The starting design is a nanobody (VHH) modelled against a ribosomal protein S18 acetylase RimI-like enzyme from Weeksellaceae. Its three CDR loops sit over a largely helical patch of the target and the neighbouring N-terminal strand. All structures and binding outcomes described here come from computation, and none has been measured.

Target sequence: MEVIFAKTRNEMNVEYIHDYLTTSYWNKGITLEKVQKCIDNSLNFGIFINQKQIGYARVLTDFVRFAYLMDVFIDPNQQGRGYGKLLMEYVLEDEELKSLPGMLLATKDAHSLYEKFGFKKFTEENNSKFMILKRPD

Starting nanobody: EVQLVESGGGLVQAGESLRLSCAASGSTSRFYYFGWYRQPPGKQREGVAAIIDGVITDYAESVKGRFAISKANAKNTVYLQMNSLRPEDTAVYYCKVLKAGKNYWGQGTQVTVSS

Numbering runs sequentially along each chain, without an antibody scheme, and residues belong to the binder unless identified as the target's. In CDR1, Y32 lies against target K85, E89 and F117, and Y33 against target L86. In CDR2, I52 covers target G82 and Y83, D53 forms a salt bridge with target K85, I56 meets target R81, and D58 meets target M1. In CDR3, L98 rests on target V3 and K99 pairs with target E89, while A100 makes a backbone hydrogen bond to that glutamate and touches target E93. Each trial modifies the incumbent, the best design so far, and is judged against it.

Trial 1 changes D to G at position 53 and D to I at position 58, replacing the partners of target K85 and M1. The variant underperforms in silico and cannot be placed reliably on the target. Losing the salt bridge may contribute, but the two effects are not separable.

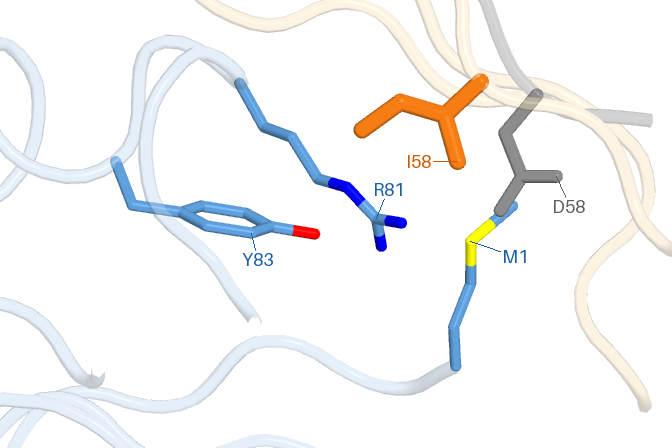
D to I at position 58 near target M1, R81 and Y83, with the old side chain gray, the new one orange and target residues blue, as in all close-ups. Dashes in these pictures mark polar contacts in a single prediction; the text goes by what most predictions agree on, which may be fewer bonds.

Trial 2 substitutes L to F at position 98, the CDR3 contact with target V3. This is predicted to diminish binding. No dependable pose emerges, so a poor fit of the larger, rigid ring is only a conjecture.

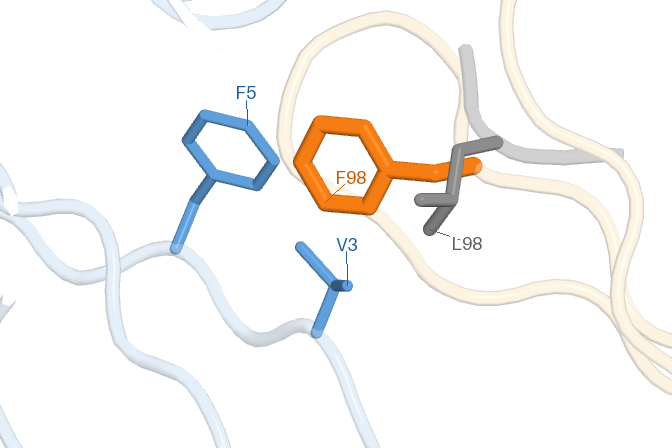
L to F at position 98, with target V3 and F5.

Trial 3 combines D to R at position 53, which pairs with target K85, and D to P at position 58, which touches target M1. The pair underperforms in silico, and its placement is uncertain. Arginine could repel the target lysine, and proline could strain the backbone.

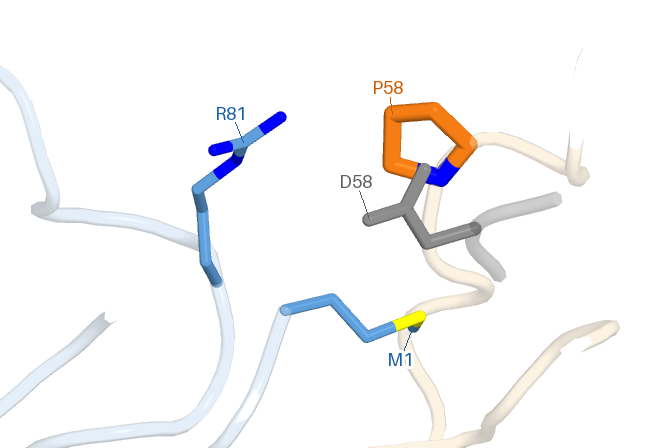
D to P at position 58, overlaid on the earlier design's pose, with target M1 and R81.

Trial 4 makes a single substitution beside target M1, D to W at position 58. Predicted binding is essentially unchanged, and the starting design remains the incumbent. Tryptophan touches the same methionine, suggesting that this contact does not depend on aspartate's charge or size.

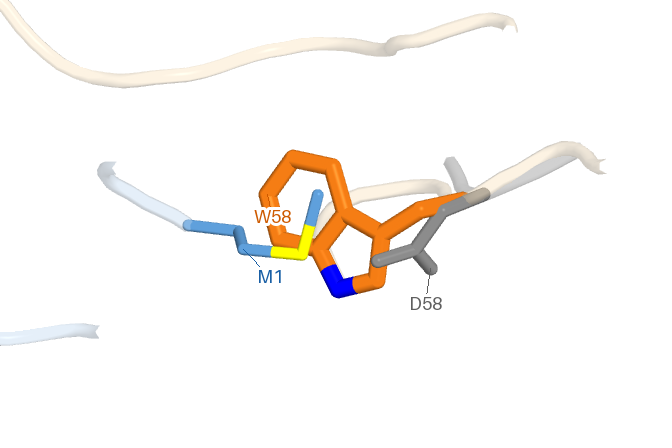
D to W at position 58, with target M1.

Trial 5 changes I to V at position 52, over target G82 and Y83. The variant outperforms the starting design in silico and becomes the incumbent. V52 lies against target R81, G82 and L86, and V55 takes over from I56 in contacting target R81. Removing one carbon may let CDR2 settle differently on the surface.

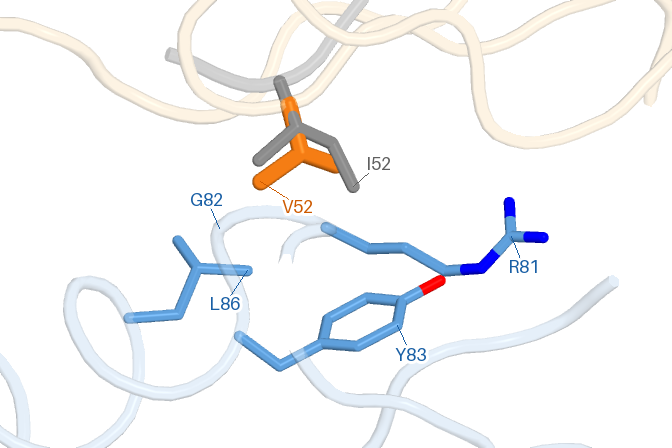
I to V at position 52, with target R81, G82, Y83 and L86.

Trial 6 pairs R to E at position 30, which grazes target E89, with A to M at position 50, which grazes target M1. Together they are predicted to diminish binding sharply. The pose is unresolved, though repulsion between glutamates and crowding by the longer methionine are both plausible.

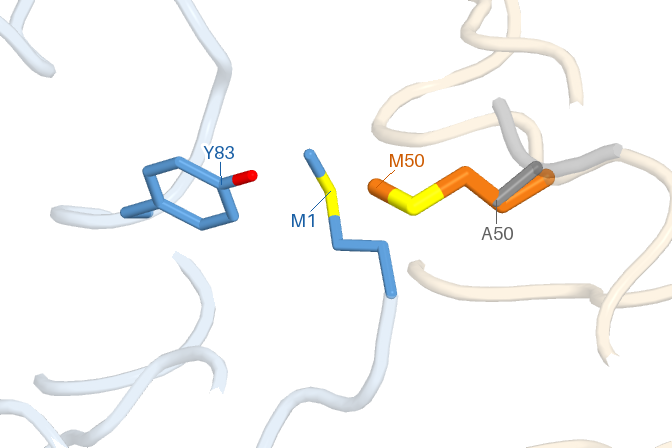
A to M at position 50, with target M1 and Y83.

Trial 7 introduces V to F at position 52, against target R81, G82 and L86, and T to K at position 57, in faint contact with target M1, R81 and Y83. The variant underperforms in silico. F52 exchanges target G82 for Y83, K57 finds no lasting partner, and I56 again replaces V55 on target R81. The ring may be too bulky to sit near the target glycine, and lysine may be unwelcome beside an arginine.

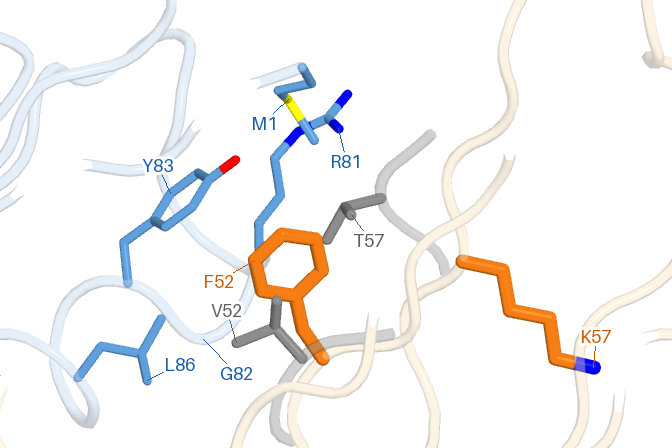
V to F at position 52 and T to K at position 57, with target M1, R81, G82, Y83 and L86.

Trial 8 changes T to V at position 57, which brushes target M1, R81 and Y83, and L to I at position 98, on target V3. The combination is predicted to boost binding greatly, and both substitutions are carried forward. V57 sits firmly against target M1 and R81, while I98 reaches target F5 as well as V3. Exchanging a hydroxyl for a methyl at one site and moving a branch at the other probably improves nonpolar packing, although neither can be credited alone.

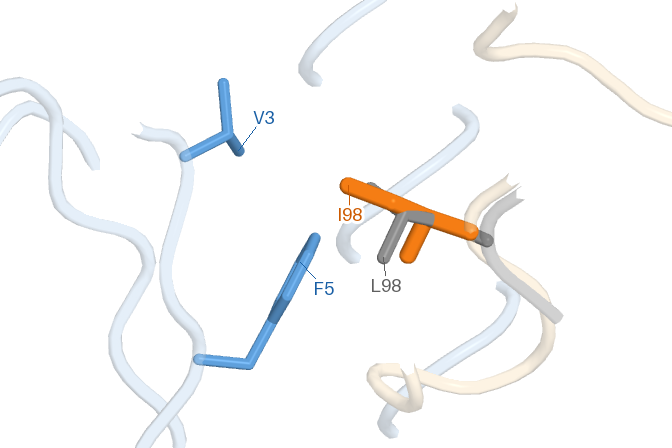
L to I at position 98, with target V3 and F5.

Trial 9 substitutes I to S at position 98, on target V3 and F5, and K to R at position 99, salt-bridged to target E89. In silico, it underperforms by a wide margin. S98 only skims target F5 and E89, whereas R99 forms salt bridges with target E89 and E93. The extra charge pairing apparently cannot make up for the lost hydrophobic contact.

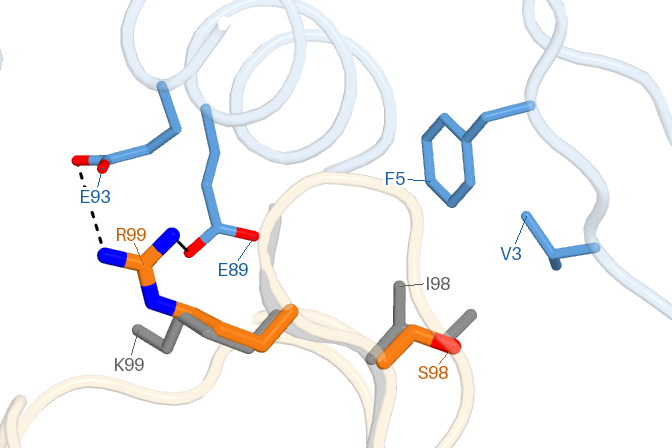
I to S at position 98 and K to R at position 99, with target V3, F5, E89 and E93.

Trial 10 makes V to I at position 52, where valine now contacts target R81, G82, Y83 and L86, and K to Y at position 99, the partner of target E89. The variant outperforms the incumbent in silico and replaces it. The restored isoleucine keeps valine's neighbours, while Y99 gives up the salt bridge, lies across target E89 and E93, and hydrogen-bonds to the latter. Tyrosine's broad ring and polar tip could explain the gain, but its contribution is not isolated here.

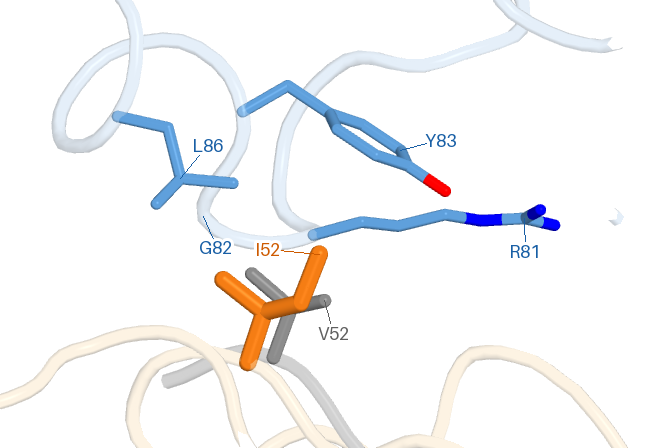
V to I at position 52, with target R81, G82, Y83 and L86.

Trial 11 combines D to A at position 58, beside target M1, with Y to L at position 99, across target E89 and E93. These substitutions are predicted to diminish binding. A58 still touches the methionine, but L99 retains only a glancing contact with target E89, making the loss of tyrosine's packing and hydrogen bond the likelier cause.

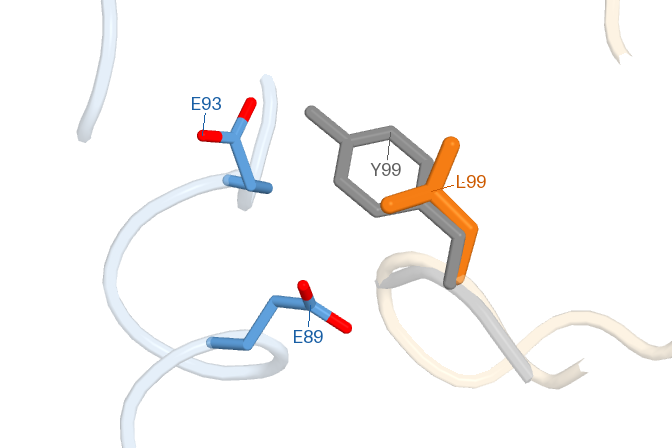
Y to L at position 99, with target E89 and E93.

Trial 12 changes only Y to N at position 99, again replacing the ring on target E89 and E93. It underperforms in silico. N99 hydrogen-bonds to target E89 but lies against neither glutamate, which suggests that a polar group alone cannot replace tyrosine's reach and surface.

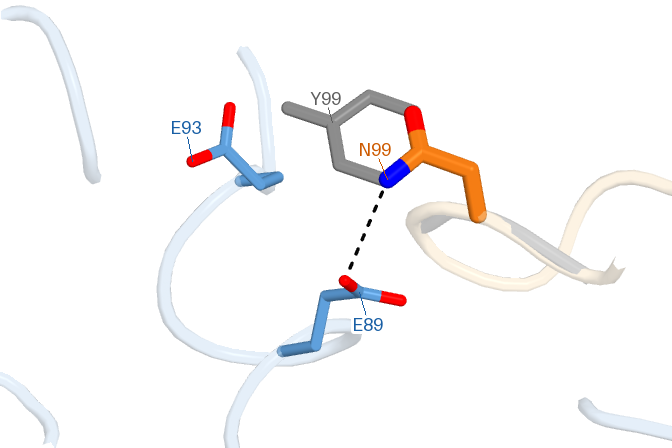
Y to N at position 99, with target E89 and E93.

Trial 13 introduces Y to L at position 33, on target L86, and D to Y at position 58, on target M1. The pair is predicted to diminish binding. Both contacts persist, L33 adds target V3, and framework Y37 gains a hydrogen bond to the backbone of target M1. These contacts do not account for the decline.

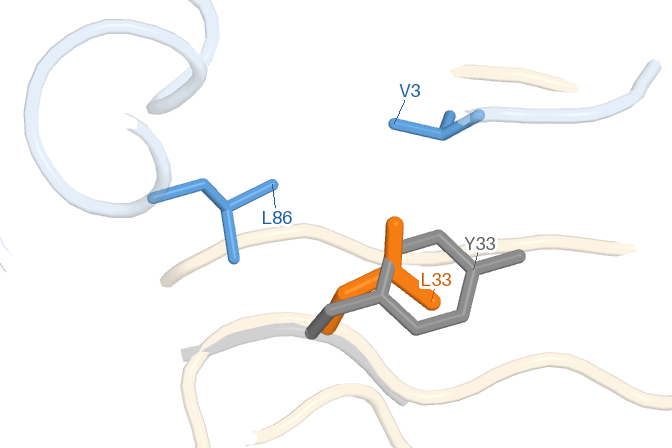
Y to L at position 33, with target V3 and L86.

Trial 14 pairs Y to M at position 33, on target L86, with I to Q at position 98, on target V3 and F5. The variant underperforms severely in silico. M33 touches target V3 and L86, and Q98 keeps target F5 while hydrogen-bonding to the backbone of target V3. Elsewhere, Y32 loses target L86 and I52 loses target R81. A polar amide may suit the hydrophobic strand poorly, and either substitution could shift the neighbouring loops.

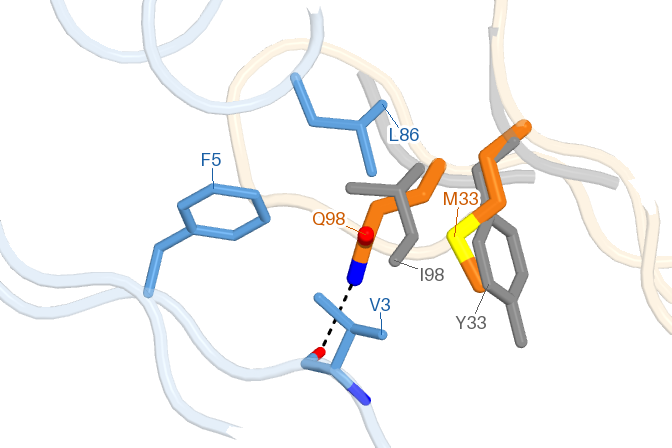
I to Q at position 98 and Y to M at position 33, with target V3, F5 and L86.

Trial 15 changes Y to L at position 32, which spans target K85, L86, E89 and F117, and I to Y at position 52, over target R81, G82, Y83 and L86. This is predicted to diminish binding greatly. L32 no longer reaches target F117, and Y52 hydrogen-bonds to target Y83 but leaves target G82 and L86. V55 loses target R81, which now forms a salt bridge with D58, and I98 gains target L86. The new contacts seem a poor exchange for the original fit.

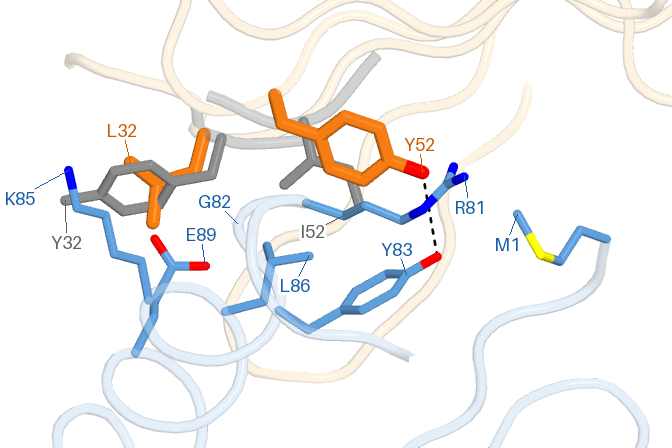
Y to L at position 32 and I to Y at position 52, with target M1, R81, G82, Y83, K85, L86 and E89.

Trial 16 substitutes Y to D at position 32, on target K85, L86, E89 and F117, and A to G at position 100, which touches target E93 and hydrogen-bonds to target E89. The variant underperforms heavily in silico. D32 loses the ring's packing and brings a negative charge close to target E89. G100 keeps the backbone hydrogen bond but not the contact with target E93, and I52 loses target R81. Repulsion and reduced packing probably act together.

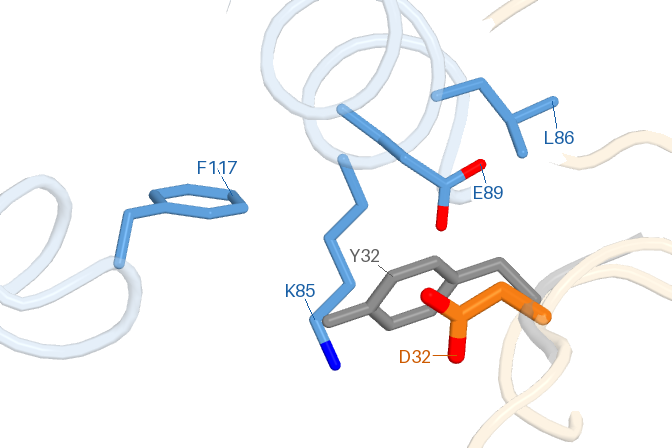
Y to D at position 32, with target K85, L86, E89 and F117.

The best design overall is the incumbent from trial 10, which far outperforms the start in silico and has a confidently predicted interface. It carries T to V at position 57, L to I at position 98 and K to Y at position 99, with position 52 back at isoleucine.

Final nanobody: EVQLVESGGGLVQAGESLRLSCAASGSTSRFYYFGWYRQPPGKQREGVAAIIDGVIVDYAESVKGRFAISKANAKNTVYLQMNSLRPEDTAVYYCKVIYAGKNYWGQGTQVTVSS

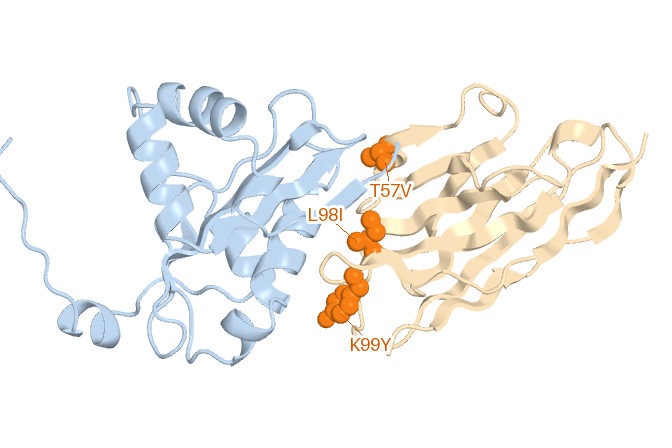
The whole final complex, with the target pale blue, the binder pale orange and side chains that differ from the start as orange spheres.

Against this target, the predictions favor compact, branched hydrophobic side chains at three sites: isoleucine at 98 on target V3 and F5, valine or isoleucine at 52 over target R81, G82, Y83 and L86, and valine at 57 joining V55 against target R81. They favor tyrosine at 99 across target E89 and E93, and at 32, where it reaches from target K85, L86 and E89 to target F117. The best model also retains Y33 on target L86, the D53 salt bridge to target K85, and A100 beside the target glutamates, although the evidence for these, as for positions 32 and 57, comes only from paired substitutions. Position 58 accepts aspartate or tryptophan about equally.

The predictions disfavor phenylalanine at 98 and asparagine at 99. Paired substitutions also argue against polar residues at 98, leucine at 99, aromatic rings at 52 and acidic side chains near target E89. In these models, an added hydrogen bond or salt bridge does not rescue a design that gives up well-fitted packing.